Reshaping a nanobody against a Spo0A homolog

The target is a stage 0 sporulation protein A homolog from Lacrimispora amygdalina, possibly a single domain of it. The site spans a helix, the loop after it and an adjoining strand.

Target sequence: MIKIAVCDDDDKMILELKNKISGYMNETSYKAGIYAFSCAEDLLKSDILFDIVFLDIQMGGMTGMEAAKRIRQSGSECFLIFVTVLKEYVYDAFSVEASDYLLKPINSLSKPAAAKAKHRNF

Starting nanobody: EVQLVESGGGLVQPGGSLRLSCAASDYLSNFNPMGWYRQAPGKGREFVAAIFSFGSLVYADSVKGRFTISRDNSKNTVYLQMNSLRAEDTAVYYCAAGRRGSGGPPYWGQGTQVTVSS

Here is the predicted structure of the unmutated complex.
């Protein structure tokens, strides 16, 4: 089962992302568990080893970019997908090895995301 | 050690086109994101374009609609197609690659000169 985190302080965005992820995963044979977080601190406290993390950059408290840096500093190799209106953080995306950088509004998810997460299983 | 080698720069007239290439010493899928930055004389290095492994393309506003980034994993290469070139595009162009699993600074190529001049 692929474990997917969605982290955004906007409940409407969380619901939109969960629906898009579920819709995509239903067209595959892969099973996914989707876990929502409304702040970066709760994401970082989770004991779950996520395969994919969807992460907003602008959040109250810790930013998504700060969270991404901590995720990488902990040794995590999860696929990071930023979901944001901001272009100015693209340089930082190189430093955290972001797998995607989705500018809002989101039209569609990348079709290879689930397949790449599955192929990364050892 | 990881090496990125740019090529395809040169002298071109305004309105012309060039295609830059960045060859990687390791499988291209091991680097993410990949992209292009440029540095004009006396200026800092500025973002041009990036391609992410999950498919997104991001462009600086100054080049959007004129430049296209792409990748060819079979040739282990990232390209920047530059059309409708302007004098303001004159710079050294650098390939950049994200480090897999490290969280450290990006890898950089040595650069290729693009000069747009009559």
């Amino acid at each position: 089962m692929i474990k997917i985190a969605v982290c955004d302080d906007d409940d409407k965005m969380i619901l939109e992302l969960k629906n898009k992820i579920s819709g995509y995963m239903n067209e595959t044979s892969y099973k996914a568990g989707i876990y929502a977080f409304s702040c970066a601190e709760d994401l970082l406290k989770s004991d779950i080893l996520f395969d994919i993390v969807f992460l907003d950059i602008q959040m109250g408290g810790m930013t998504g970019m700060e969270a991404a840096k901590r995720i990488r500093q902990s040794g995590s190799e999860c696929f990071l997908i930023f979901v944001t209106v901001l272009k100015e953080y693209v340089y930082d995306a190189f430093s955290v090895e972001a797998s995607d950088y989705l500018l809002k509004p989101i039209n569609s998810l990348s079709k290879p995301a689930a397949a790449k997460a599955k192929h990364r299983n050892f | 050690e990881v090496q990125l080698v740019e090529s395809g720069g040169g002298l071109v007239q305004p309105g012309g086109s060039l295609r830059l290439s960045c060859a990687a010493s390791d499988y291209l899928s091991n680097f993410n994101p990949m992209g292009w930055y440029r540095q004009a004389p006396g200026k800092g290095r500025e973002f041009v374009a990036a391609i992410f492994s999950f498919g997104s393309l991001v462009y600086a506003d100054s080049v959007k609609g004129r430049f296209t980034i792409s990748r060819d994993n079979s040739k282990n290469t990232v390209y920047l197609q530059m059309n409708s070139l302007r004098a303001e595009d004159t710079a050294v162009y650098y390939c950049a690659a994200g480090r897999r699993g490290s969280g450290g600074p990006p890898y950089w190529g040595q650069g290729t000169q693009v000069t747009v001049s009559s």

All structures and binding effects here are model predictions, not experimental findings. Numbering is sequential along each chain, with no antibody scheme. Mutations are always in the binder, and each mutant is built on and compared with the incumbent, the best design so far.

The first mutant changes G to Y at position 98 and G to A at 101, both in CDR3. G98 grazes target F94, and G101's backbone hydrogen-bonds to target E97. Is this predicted to enhance affinity, reduce it or be neutral? It is strongly affinity-reducing, with no reliable pose. The loop may need the small size or flexibility of one or both glycines.

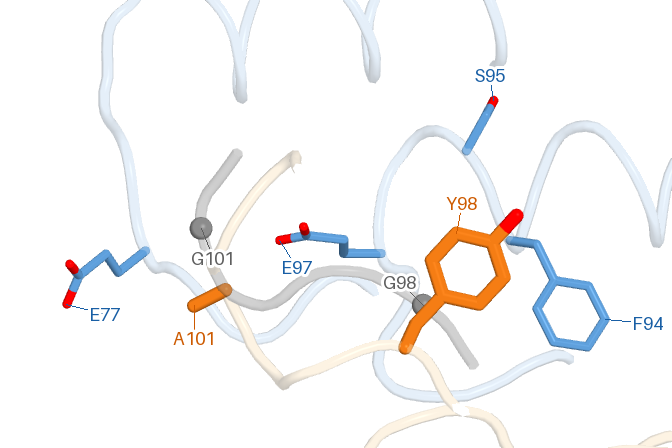
G to Y at 98 and G to A at 101 near target F94 and E97, with old side chains gray, new ones orange and target residues blue. In every panel, a dashed line is a polar contact in that particular model; some don't hold up in repeat predictions, and the text doesn't count them.

In CDR2, F52 rests on target A93 and A98 through Y101, while F54 lies against target F79, I81, S99, D100, A113 and K116. With F to W at 52 and F to H at 54, which way would predicted binding move? Sharply downward. No dependable pose emerges; the larger ring, the more polar one or both may fit poorly.

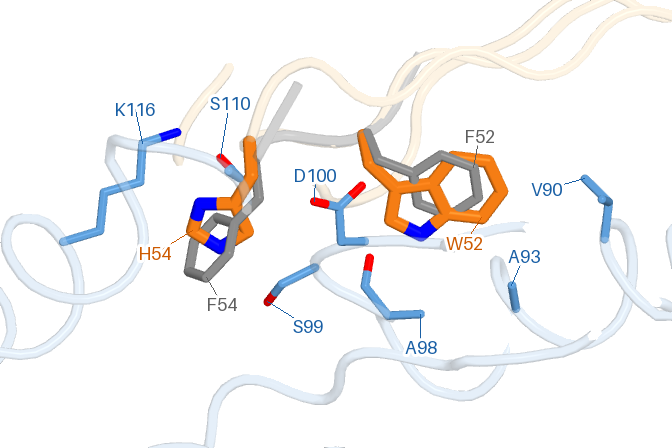
F to W at 52 and F to H at 54, overlaid on the earlier pose near target A93, S99 and D100.

Now take F to Q at 54 alone, replacing the ring beside target F79 and I81. Is this mutant expected to bind worse? Yes, far worse, and the model cannot place it with confidence. A polar amide may be unwelcome in this partly hydrophobic pocket.

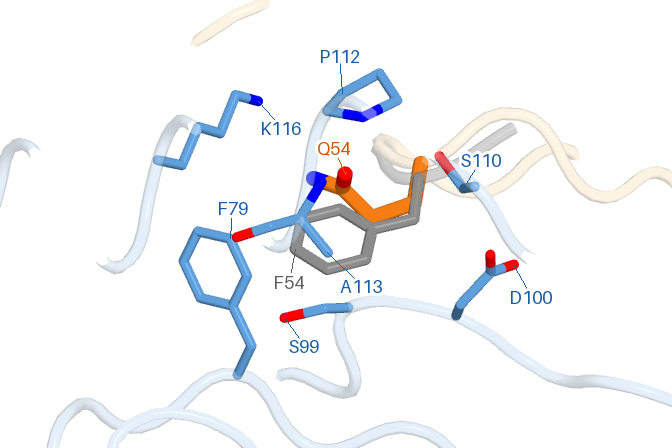
F to Q at 54 near target F79, S99 and K116.

N32, in CDR1, hydrogen-bonds to the backbone of target A98. Will the target be bound less tightly in the model after N to I at 32? No, more tightly, and this becomes the incumbent. I32 makes no lasting contact, while binder F52 gains target V90 and binder Y37 loses target F94. The contacts do not clearly explain the gain.

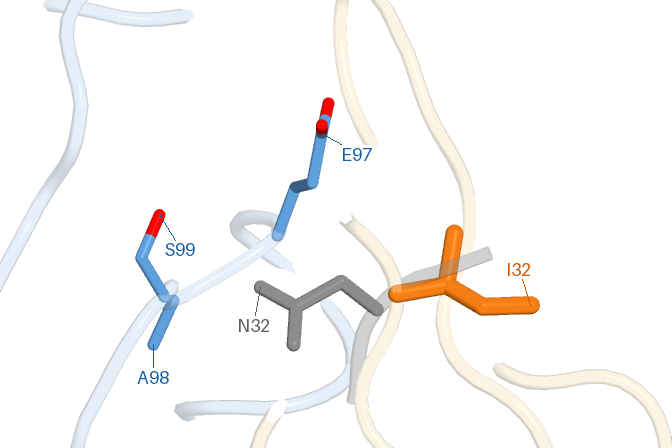
N to I at 32 near target E97, A98 and S99.

Consider F to L at 52, which spans the target's helix and strand, with P to I at 106, a CDR3 residue lying on target Y91 and F94. How should the predicted effect be classed? As greatly affinity-reducing. No credible pose results, perhaps because a flat ring or a loop-stiffening proline is lost.

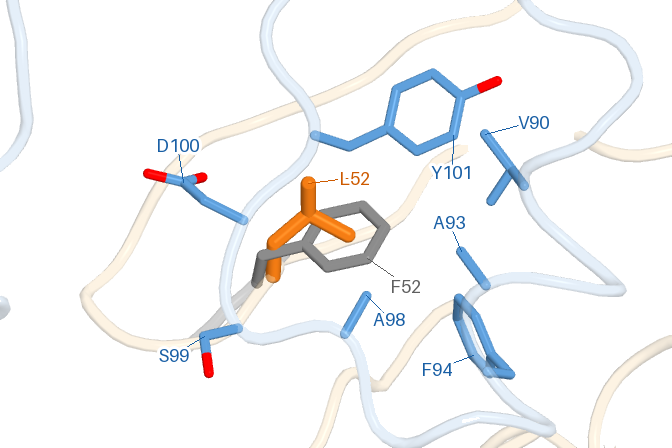
F to L at 52, overlaid on the earlier pose near target V90, A93 and Y101.

V58, in CDR2, touches target K87, V90 and Y101, and G98 skims target F94. Where would V to F at 58 and G to P at 98 send computed binding? Far downward. F58 keeps target V90 and Y101, and P98 meets F94 and E97. However, binder F47 loses target V90 and binder D61 its salt bridge to target K87, suggesting that added bulk shifts the binder.

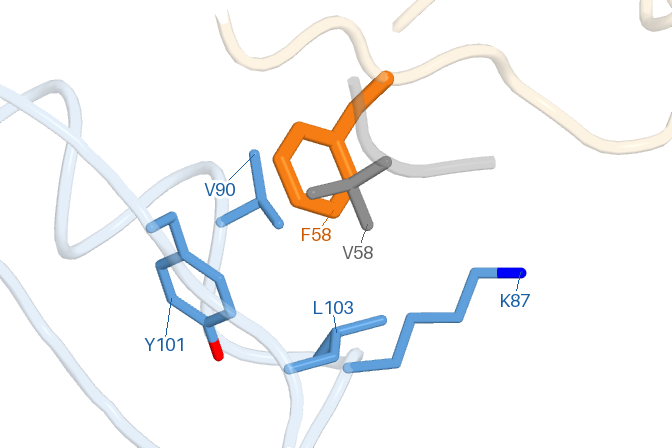
V to F at 58 near target K87, V90 and Y101.

M34 only brushes target F94, and S102 target R72. With M to V at 34 and S to D at 102, is binding predicted to be worse? Yes, worse. V34 remains marginal, and D102 grazes target S95 without pairing with R72. Such faint contacts leave the loss unexplained.

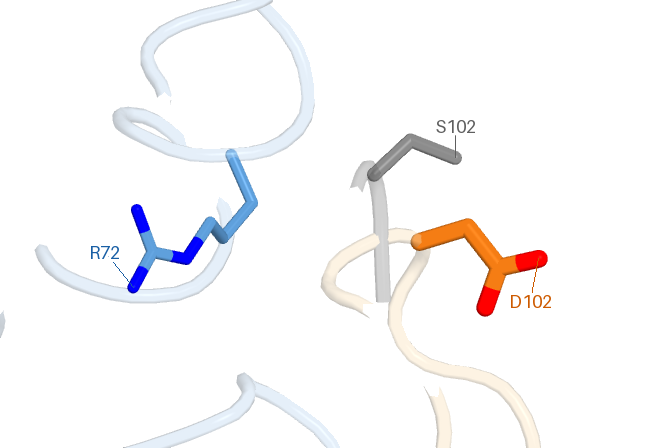
S to D at 102 near target R72.

P33, in CDR1, sits on target F94, and P106 on target Y91 and F94. Does the modelled grip loosen after P to I at 33 and P to A at 106? Yes, it loosens. I33 adds target A93, but A106 gives up Y91, and binder S53 loses its hydrogen bonds to target S99. Those losses may outweigh the gains, though neither mutation is tested alone.

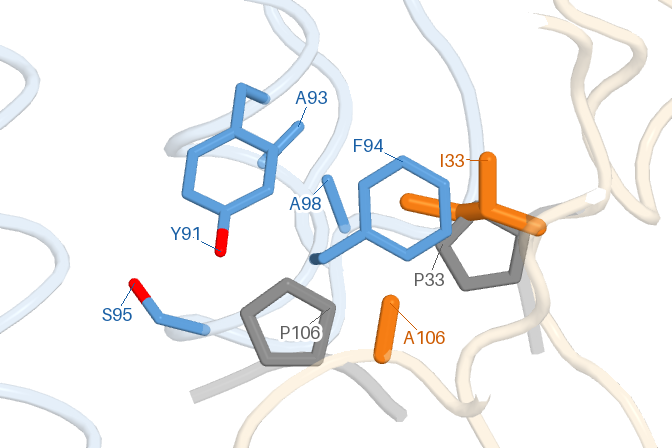
P to I at 33 and P to A at 106 near target Y91, A93 and F94.

S53 hydrogen-bonds to the backbone of target S99, and V58 contacts target K87, V90 and Y101. Is S to R at 53 with V to I at 58 predicted to be enhancing, reducing or neutral? Affinity-enhancing, and both mutations enter the incumbent. R53 keeps the backbone pairing and lies against target S99 and R120, while I58 extends to target L103. Modestly fuller packing may help, through either residue.

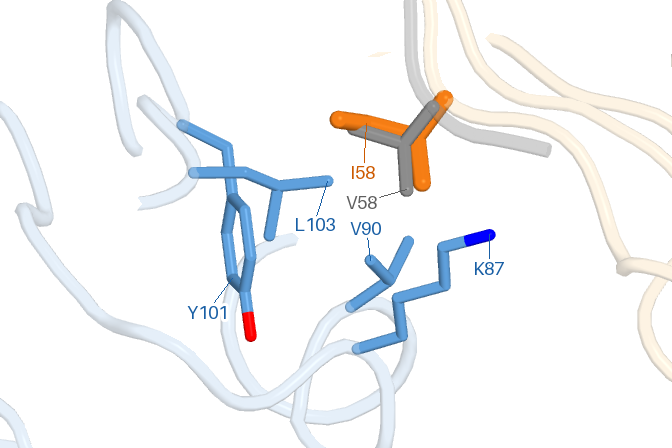
V to I at 58 near target V90, Y101 and L103.

G35 lies just within reach of target F94, and Y59's backbone hydrogen-bonds to target K87. Given G to D at 35 and Y to L at 59, which way would predicted binding go? Steeply down, with no trustworthy pose. A charged side chain beside the F94 ring is a plausible cause, although L59 may contribute.

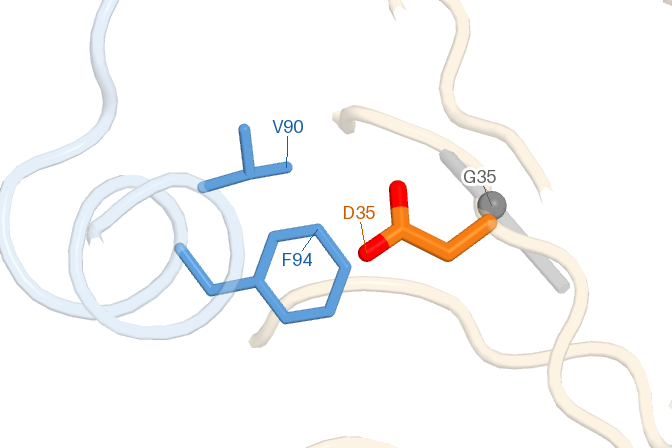
G to D at 35 near target V90 and F94.

Take P to V at 33, which touches target F94, and F to I at 52, which covers target V90, A93 and A98 through Y101. Should we expect worse binding? Yes, much worse, and no pose is convincing. Branched isoleucine may be a poor stand-in for a flat ring, but V33 remains a suspect too.

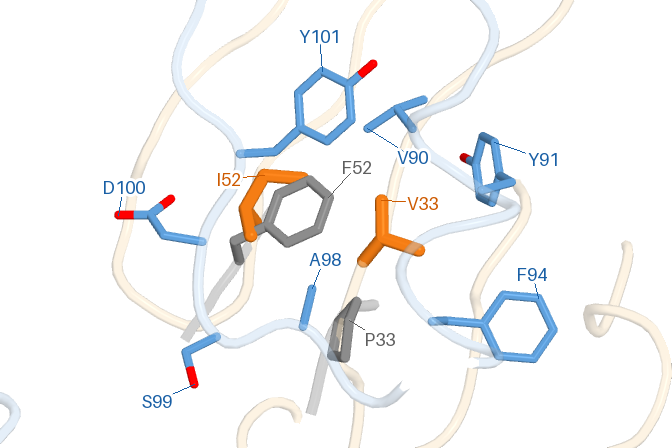
P to V at 33 and F to I at 52 near target V90, F94 and Y101.

With F to Q at 52 alone, on that same patch, is the target predicted to be held less tightly? Yes, far less tightly. The model finds no assured placement. This isolates position 52 and suggests that the patch needs a hydrophobic partner of phenylalanine's shape.

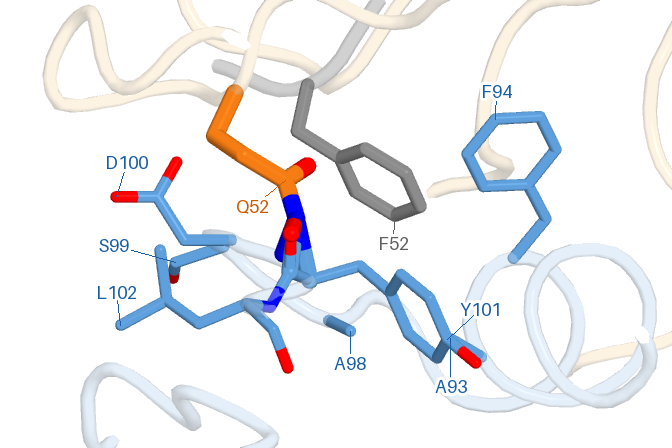
F to Q at 52 near target A93, A98 and Y101.

G98 makes only glancing contact with target F94. How does the computed effect of G to I at 98 classify? As heavily affinity-reducing. I98 packs against target F94 and S95, but the backbone hydrogen bonds from binder R99 to F94 and binder G104 to S95 disappear. A side chain here probably pushes CDR3 out of position.

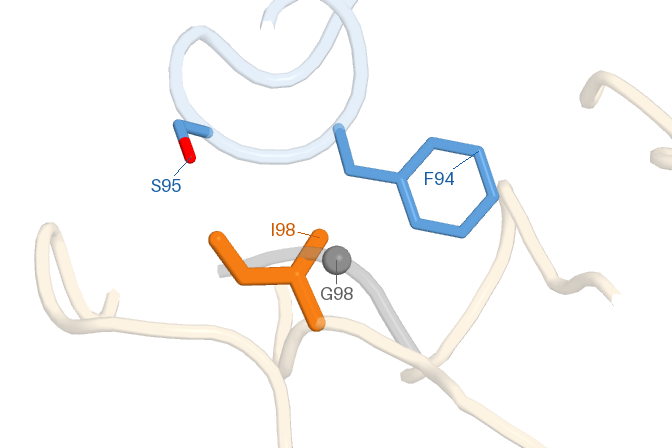
G to I at 98 near target F94 and S95.

G35 also sits at the fringe of target F94. If the incumbent acquires G to S at 35, where does modelled binding head? A long way down. S35 meets F94, but binder A50 loses it, and the same CDR3 backbone bonds vanish. Even serine seems to crowd the space that F94 occupies.

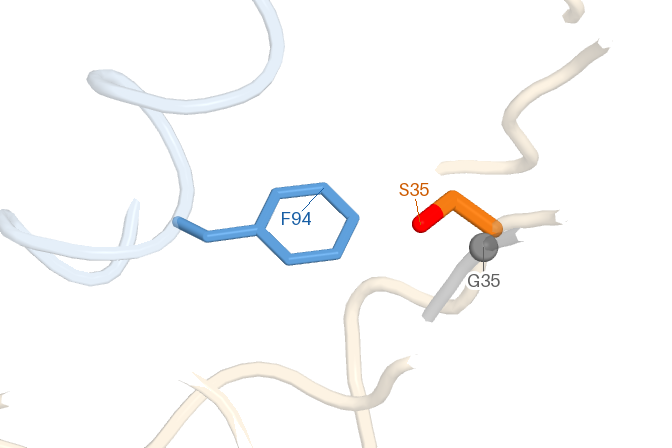
G to S at 35 beside target F94.

S56 hydrogen-bonds to target D100, and G101's backbone to target E97. Are S to N at 56 and G to Q at 101 expected to worsen binding? Yes, considerably. N56 keeps its backbone bond to D100 and reaches target Y101 and L102, but the side-chain bond to D100 goes, and Q101 only skims target R72 and E97. Either lost hydrogen bond could matter.

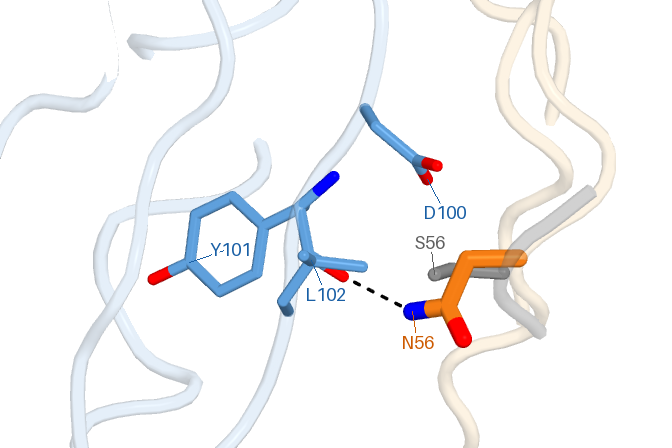
S to N at 56 near target D100, Y101 and L102.

Return to the glycines beside target F94 and E97. After G to I at 98 and G to V at 101, is predicted binding less tight? Yes, by a wide margin, with no reliable pose. I98 is already damaging alone, probably through crowding, so the share due to V101 is unknown.

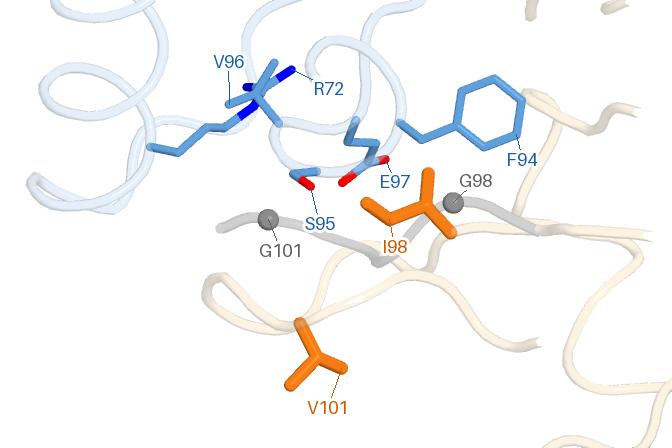
G to I at 98 and G to V at 101, overlaid on the earlier pose near target F94 and E97.

P33 touches target F94, while F54 fills the pocket by target F79, I81, A113 and K116 and pairs its backbone with S99. Is P to I at 33 with F to G at 54 predicted to raise affinity, lower it or leave it level? It raises it, and both mutations join the incumbent. I33 covers target A93 and F94, binder Y37 regains F94, and G54 keeps only the backbone bond. The ring is therefore dispensable here, and an empty pocket may cost less than a polar occupant. Neither mutation can claim the gain alone.

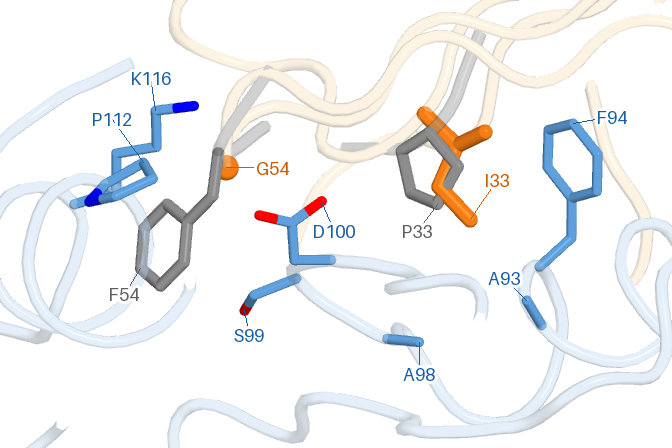
P to I at 33 and F to G at 54 near target A93, F94 and S99.

F52 still bridges the target's helix and strand, and R53 now touches target F79 and hydrogen-bonds to S99. Which way would F to W at 52 and R to Q at 53 move computed binding? Sharply downward. W52 hydrogen-bonds to target A98's backbone but loses A93, and Q53 merely grazes target K116. Binder G54 loses its bond to S99 and binder Y37 leaves the target helix, suggesting that the pair unseats CDR2.

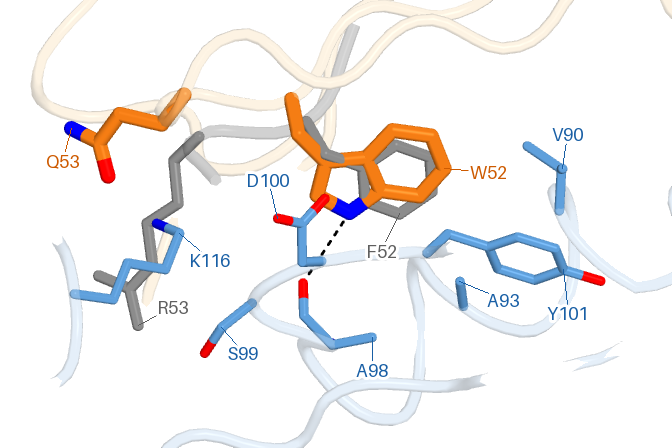
F to W at 52 and R to Q at 53 near target A93, A98 and K116.

The best design carries N to I at 32, P to I at 33, S to R at 53, F to G at 54 and V to I at 58. It is predicted to bind far better than the start, with a confidently modelled interface.

Final nanobody: EVQLVESGGGLVQPGGSLRLSCAASDYLSNFIIMGWYRQAPGKGREFVAAIFRGGSLIYADSVKGRFTISRDNSKNTVYLQMNSLRAEDTAVYYCAAGRRGSGGPPYWGQGTQVTVSS

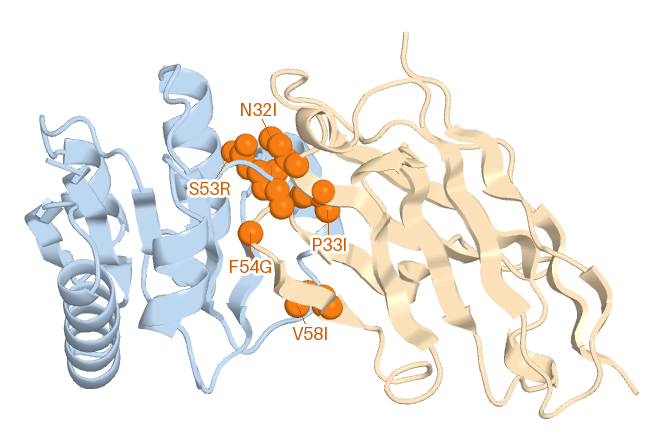
The final complex, with the target pale blue, the binder pale orange and side chains that differ from the start as orange spheres.

The predictions favor hydrophobic cover for target V90, Y91, A93 and F94, supplied by binder I33, Y37, F47, P106 and W108. They favor phenylalanine at binder 52, between helix and strand, and isoleucine at 32, by target E97, and at 58, by target Y101 and L103. The target's polar edge takes hydrogen bonds: S99 from binder R53 and G54, D100 from binder S56, and E97 from the backbone of binder 101 to 103. Target K87 pairs with the acidic binder D61.

They disfavor side chains at binder 35 and 98, where target F94 appears to need room, and glutamine at 52 or 54. Every mutant replacing F52 or G101 fares worse, though mostly with a second mutation present. Above all, the predictions discourage new packing bought at the cost of backbone hydrogen bonds along the target's helix and loop.